# Fitting a minibinder to the BTB domain of nucleus accumbens-associated protein 1

The surface this binder covers combines a largely hydrophobic patch between helices, a short run of serines and the edge of a beta strand. It belongs to the BTB domain of human nucleus accumbens-associated protein 1, and the binder is an 89-residue miniprotein. All structures and binding outcomes here are computed predictions, not experimental measurements.

Target sequence: CDVSVVVKGHAFKAHRAVLAASSSYFRDLFNNSRSAVVELPAAVQPQSFQQILSFCYTGRLSMNV

Starting binder: SEKEAIRLYKARVKNMNLELALKLVDEYIEKLSNGAKTITFGRPKSSDERSIKVGLIMILGDENASREEKIRRLRLFKDAAKEELAARN

Modelled complex:
């Protein structure tokens, strides 16, 4: 992994290329910062980000709502 | 906070295919409003769709938010997309 994404104090190791391929938001975020640590806004929840990682790496997600 | 959520949604929508985003968000609002217990995000048909789905997962994946709160946040996301679309004109 080449980046740590921090969400409300929880760190998630990931690959920049995987996140950037899955979302223009992450692509732009990583283009504007070369830091190995990137913090997301407080409105983002850690469990939501874990599900985003699952979707980015597998291409599918099913969740209860 | 709501202000923080609005700032996040405005940032996310700036680079989206806004017409597609508006269509997709309406579909998910309808599903939740109709009582869906499970939401499935299948393989996106395009990189635009994938990016939009990531944004929607950030909203729908909050286990601490009620169904009504999730709908409210999707509407805030929709408003941010509408505002950005208007600004591009």
């Amino acid at each position: 992994c080449d980046v740590s994404v921090v969400v409300k104090g929880h760190a998630f190791k990931a690959h920049r290329a995987v996140l950037a391929a899955s979302s223009s938001y992450f692509r732009d975020l990583f283009n504007n910062s070369r830091s190995a640590v990137v913090e997301l806004p407080a409105a983002v929840q850690p469990q939501s980000f874990q599900q985003i990682l699952s979707f980015c790496y597998t291409g599918r997600l099913s969740m209860n709502v | 906070s709501e202000k923080e959520a609005i700032r996040l949604y405005k940032a996310r929508v700036k680079n989206m295919n806004l017409e597609l985003a508006l269509k997709l968000v309406d579909e998910y609002i309808e599903k939740l409003s109709n009582g869906a217990k499970t939401i499935t995000f299948g393989r996106p048909k395009s990189s635009d769709e994938r990016s939009i789905k990531v944004g929607l997962i950030m909203i729908l994946g909050d286990e601490n938010a009620s169904r009504e709160e999730k709908i409210r946040r999707l509407r805030l996301f929709k408003d941010a997309a509408k505002e950005e679309l208007a600004a591009r004109n």

At the start, the binder's third helix lays V54, I57 and M58 across a patch that includes target F26, I52 and F55. Its strand pairs with the backbone of target L61 and M63, and its first helix reaches target Y25. Each trial makes replacements in the best design so far, the incumbent, and is judged against it.

## Trial 1: N15R+S51T

True or false: N15R+S51T boosts the binder's predicted affinity?

Prediction: False; affinity stays about level. In a binder loop, R15 turns a hydrogen bond with target D28 into a salt bridge, but also sits near the positive target R27. On the third helix, T51 trades hydrogen bonds with target S24 for contact with S23. Gains and losses may cancel.

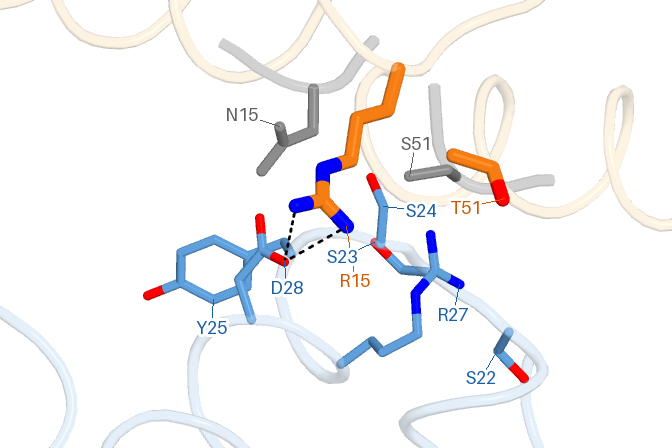
S51T and N15R with target S22 to Y25, R27 and D28, showing old side chains in gray, new ones in orange and target residues in blue. Dashes in these pictures mark polar contacts in a single prediction; the discussion ignores those that don't recur across predictions.

## Trial 2: A36E+I57V

Does the A36E+I57V variant bind more tightly than the incumbent?

Prediction: No, about as tightly. The shorter V57 loses target F55 but keeps hydrophobic contact with I52, L61 and M63. Binder loop position 36 only grazes target V65 with either side chain.

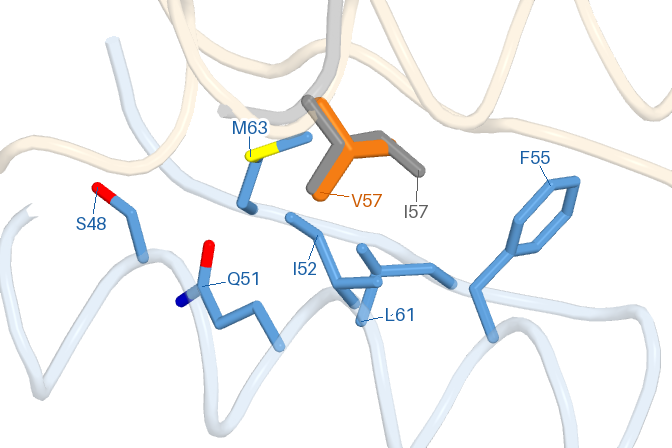
I57V among target I52, F55, L61 and M63.

## Trial 3: L60A+R72E

Does L60A+R72E hurt binding?

Prediction: No, binding is essentially unchanged. On the binder's third helix, L60 merely brushes target M63 and V65, and alanine still brushes M63. The charge reversal falls on the fourth helix, at a position with no consistent target contact.

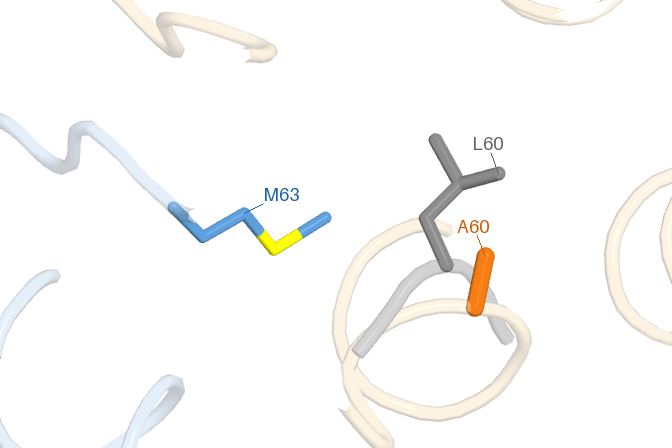
L60A beside target M63.

## Trial 4: K37L+F41K

What would you expect from K37L+F41K?

Prediction: Expect weaker binding. In the incumbent, loop residue K37 makes a backbone hydrogen bond with target V65, while strand residue F41 rests against target F55, L61 and M63. The variant cannot be placed reliably on the target, so its contacts are unknown. Putting a charge among those hydrophobic residues is a plausible cause, though neither replacement is tested alone.

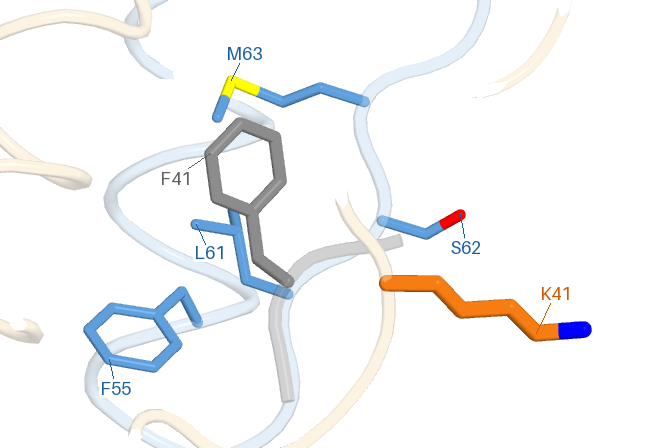
F41K with target F55, L61, S62 and M63.

## Trial 5: K37G+I57V

True or false: K37G+I57V raises the computed affinity?

Prediction: False; affinity stays about level. Binder G37 keeps the backbone hydrogen bond to target V65, which needs no side chain. Binder V57 again gives up target F55 at no apparent cost.

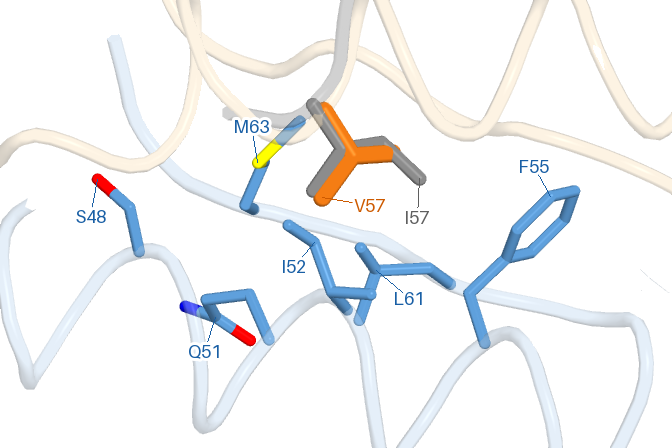
I57V with target S48, Q51, I52, F55, L61 and M63.

## Trial 6: A5L+S47A

Does A5L+S47A make the binder hold the target more tightly?

Prediction: No, about as tightly. These positions, on the binder's first and third helices, make no lasting target contact before or after. The starting design remains the incumbent.

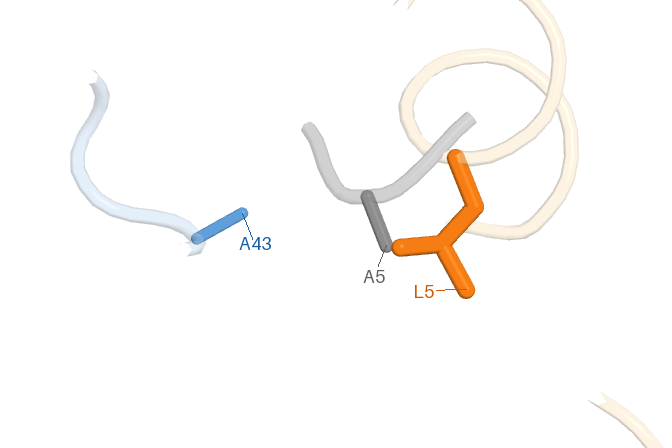
A5L shown with target A43.

## Trial 7: R12Q+M58F

Does R12Q+M58F hurt binding?

Prediction: No, it helps greatly, and both replacements carry forward. Binder F58 keeps methionine's contacts with target F26 and I52 and its backbone hydrogen bond to S48, while adding Y25 and V44. On the first helix, Q12 touches target Y25 as arginine did, now joined by binder L8 and A11.

The aromatic ring probably fills this hydrophobic pocket more completely than methionine does. Because the replacements arrive together, however, the credit belongs to the pair.

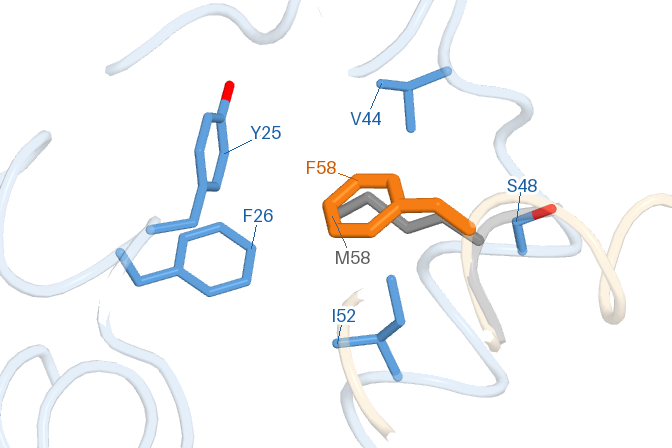
M58F among target Y25, F26, V44, S48 and I52.

## Trial 8: K37E

What should happen when K37E is applied to the new incumbent?

Prediction: Expect roughly unchanged binding. The backbone hydrogen bond to target V65 survives the charge reversal. Tolerance of both glutamate and glycine here strengthens the suspicion that F41K causes the loss in trial 4.

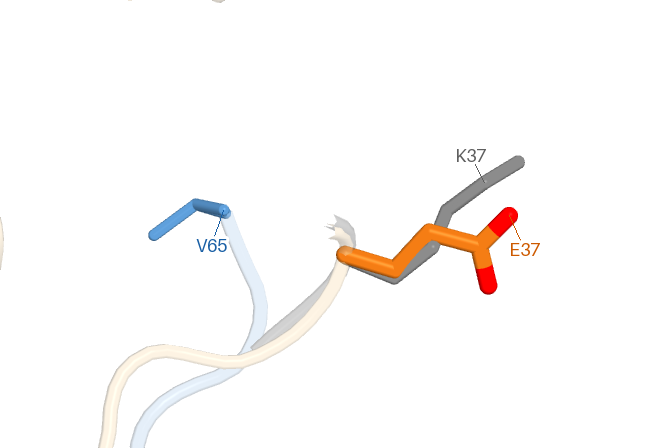
K37E beside target V65.

## Trial 9: L32K

True or false: L32K improves the modelled affinity?

Prediction: False; affinity drops sharply. On the binder's second helix, L32 lies against target V65. Lysine keeps that contact and even adds a hydrogen bond to the V65 backbone, while binder I39 loses its packing with target M63 and binder F58 its hydrogen bond to target S48.

These shifts hardly explain so large a drop. One possibility is that a charge is costly in a sheltered, hydrophobic spot.

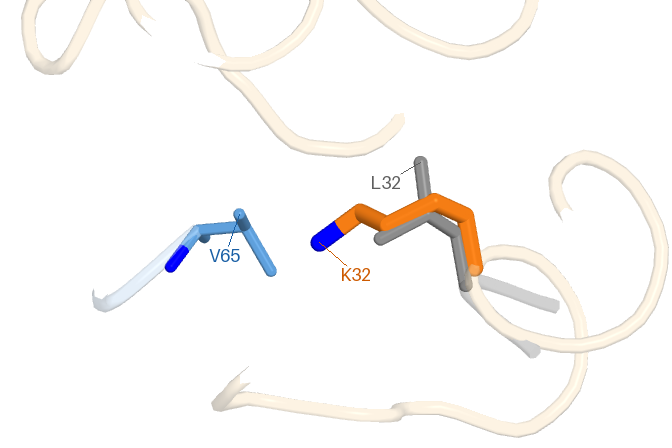
L32K beside target V65.

## Trial 10: Q12I+L32M

Does the Q12I+L32M variant bind more tightly than the incumbent?

Prediction: Yes, more tightly, and it becomes the incumbent. Both positions keep their partners: binder I12 meets target Y25, and binder M32 meets target V65. Elsewhere, binder L8 reaches target A43 and binder K70 bonds to the backbone of target N64.

Isoleucine may suit the tyrosine ring better than polar glutamine, and methionine is flexible without lysine's charge. Their contributions cannot be separated.

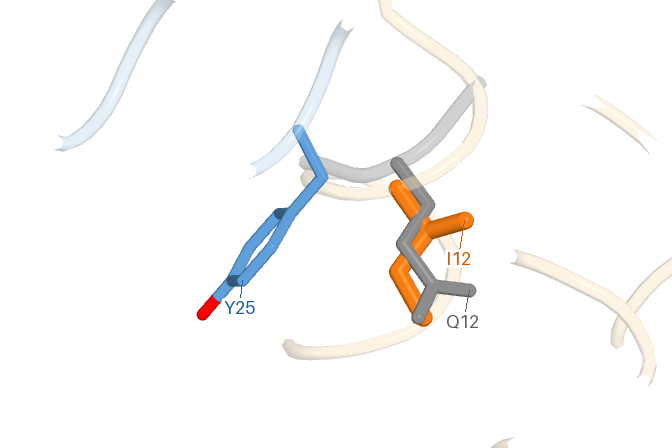
Q12I beside target Y25.

## Trial 11: I39T

Does I39T weaken binding?

Prediction: No, binding is essentially unchanged. On the binder's strand, threonine preserves the backbone pairing with target M63 and the contacts with M63 and V65. Like isoleucine it is beta-branched, a shape that suits strands and may explain the tolerance.

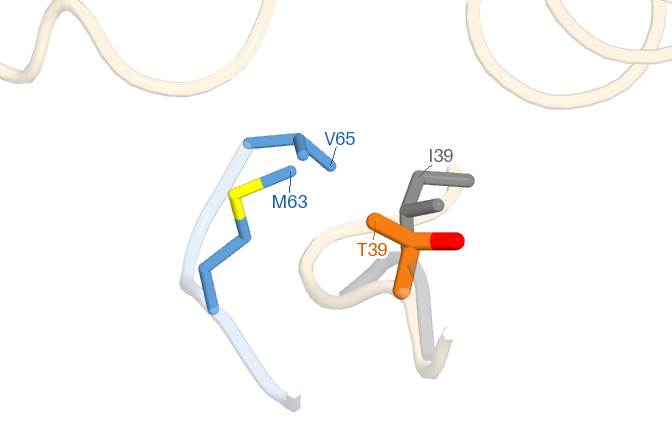
I39T with target M63 and V65.

## Trial 12: S51Q

What would you expect from S51Q?

Prediction: Expect roughly unchanged binding. The binder's glutamine hydrogen-bonds to both the backbone and side chain of target S24, just as serine does. Its extra packing against S24 brings no clear benefit.

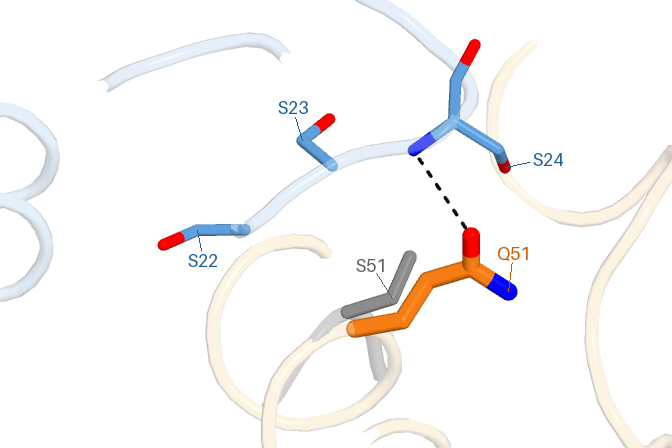
S51Q with target S22, S23 and S24.

## Trial 13: L8F+I57T

True or false: L8F+I57T boosts the predicted affinity?

Prediction: False; affinity goes down. On the binder's first helix, F8 keeps target Y25, A43 and V44 and adds P41. Binder T57, meanwhile, loses target F55 and M63.

Similarly sized valine is tolerated at 57 in earlier trials, so threonine's hydroxyl may be a poor match for this hydrophobic site. The bulkier F8 could also be responsible.

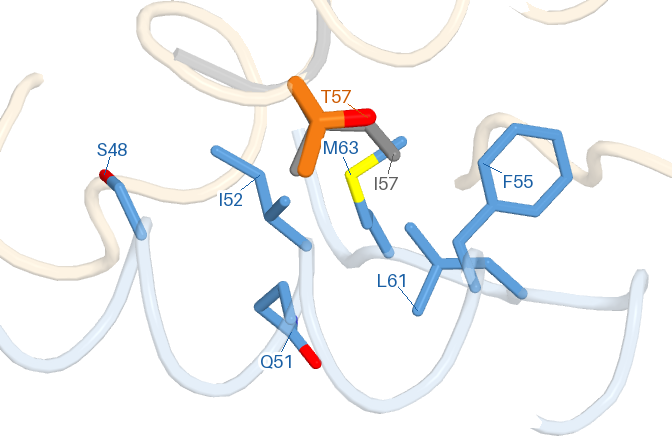
I57T among target I52, F55, L61 and M63.

## Trial 14: S51D

Does the S51D variant bind more tightly than the incumbent?

Prediction: Yes, slightly more tightly, and the replacement carries forward. Aspartate keeps the hydrogen bonds to target S24 and also nestles against S23 and S24, although binder N15 loses its bond to target D28. A compact hydrogen-bond acceptor may fit these serines a little more snugly.

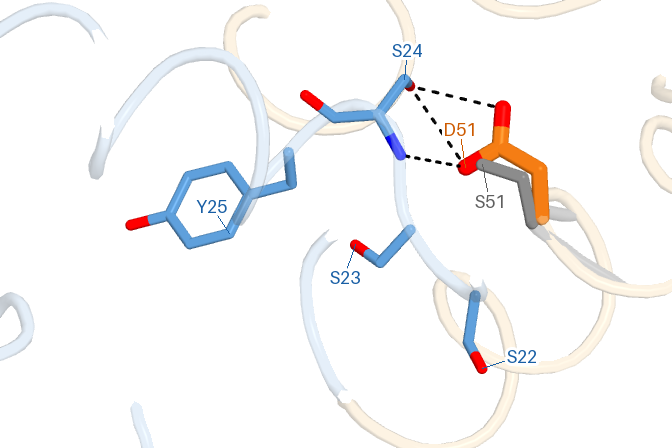
S51D with target S22, S23, S24 and Y25.

## Trial 15: V54I

Does V54I hurt binding?

Prediction: No, binding is essentially unchanged. On the binder's third helix, isoleucine retains target S22, S23, I52 and F55 and extends to C56. There seems to be room for the extra carbon but little reward, so valine stays.

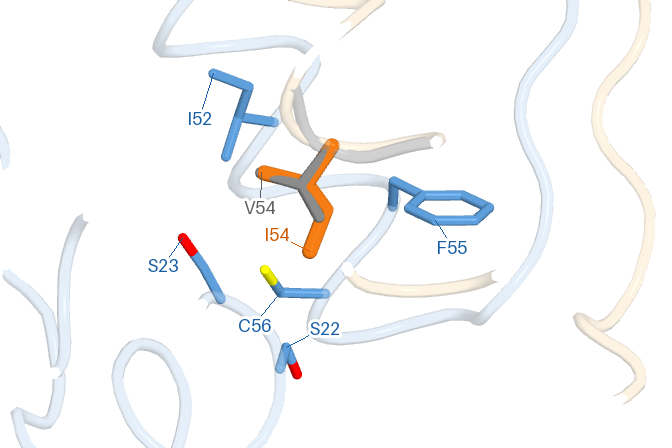
V54I among target S22, S23, I52, F55 and C56.

## Trial 16: T40H+R67L

What is the likely effect of T40H+R67L?

Prediction: Expect roughly unchanged binding. On the binder's strand, histidine takes over threonine's hydrogen bond to target S62. On the fourth helix, leucine touches target V65 as arginine does. Each appears to do its predecessor's job.

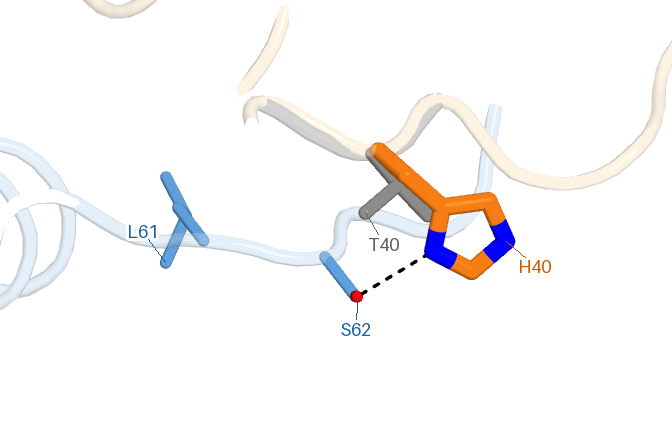
T40H with target L61 and S62.

## Trial 17: D51N

True or false: D51N raises the computed affinity?

Prediction: False; affinity stays about level, and aspartate remains. Asparagine reproduces its contacts with target S23 and S24, suggesting that shape and hydrogen bonding matter more here than negative charge.

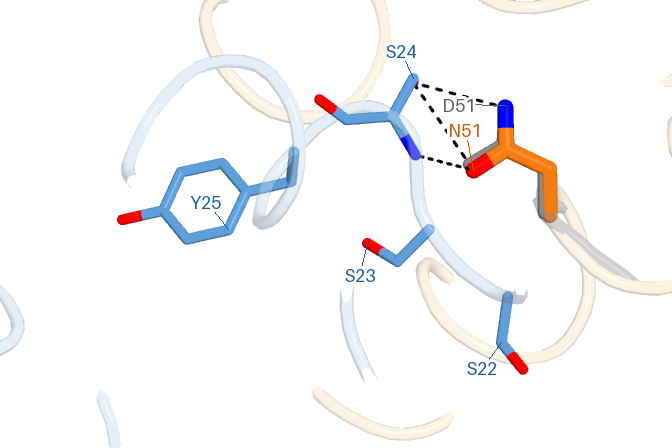
D51N with target S22, S23, S24 and Y25.

## The final design: R12I+L32M+S51D+M58F

The best design is the incumbent from trial 14, which is predicted to bind far better than the start and has a confidently modelled interface.

Final binder: SEKEAIRLYKAIVKNMNLELALKLVDEYIEKMSNGAKTITFGRPKSSDERDIKVGLIFILGDENASREEKIRRLRLFKDAAKEELAARN

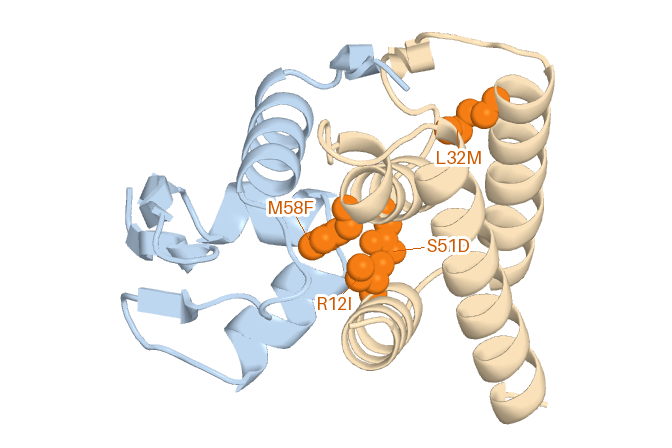
The final complex, with the target in pale blue, the binder in pale orange and side chains that differ from the start as orange spheres.

## What this target wants from a binder

The predictions favor a hydrophobic face on the binder's third helix: phenylalanine at 58 for the pocket of target Y25, F26, V44 and I52, and valine or isoleucine at 54 and 57. Around it, they favor nonpolar side chains at binder 12, against target Y25, and binder 32, against target V65. The gains involving 12, 32 and 58 all come from paired replacements, so individual shares are uncertain.

Along the target's strand, the favored designs keep backbone pairing through binder 37, 39 and 41, with the ring of F41 against target F55 and M63. Side chains at binder 37, 39 and 40 allow some variety. Facing the target's serines, binder 51 slightly prefers a compact hydrogen-bonding group, with aspartate and asparagine about equal.

The predictions argue most clearly against lysine at binder 32. They also disfavor the pairs containing F41K and I57T, which suggests keeping charged and polar groups out of those hydrophobic sites. An added contact alone is no assurance of stronger predicted binding.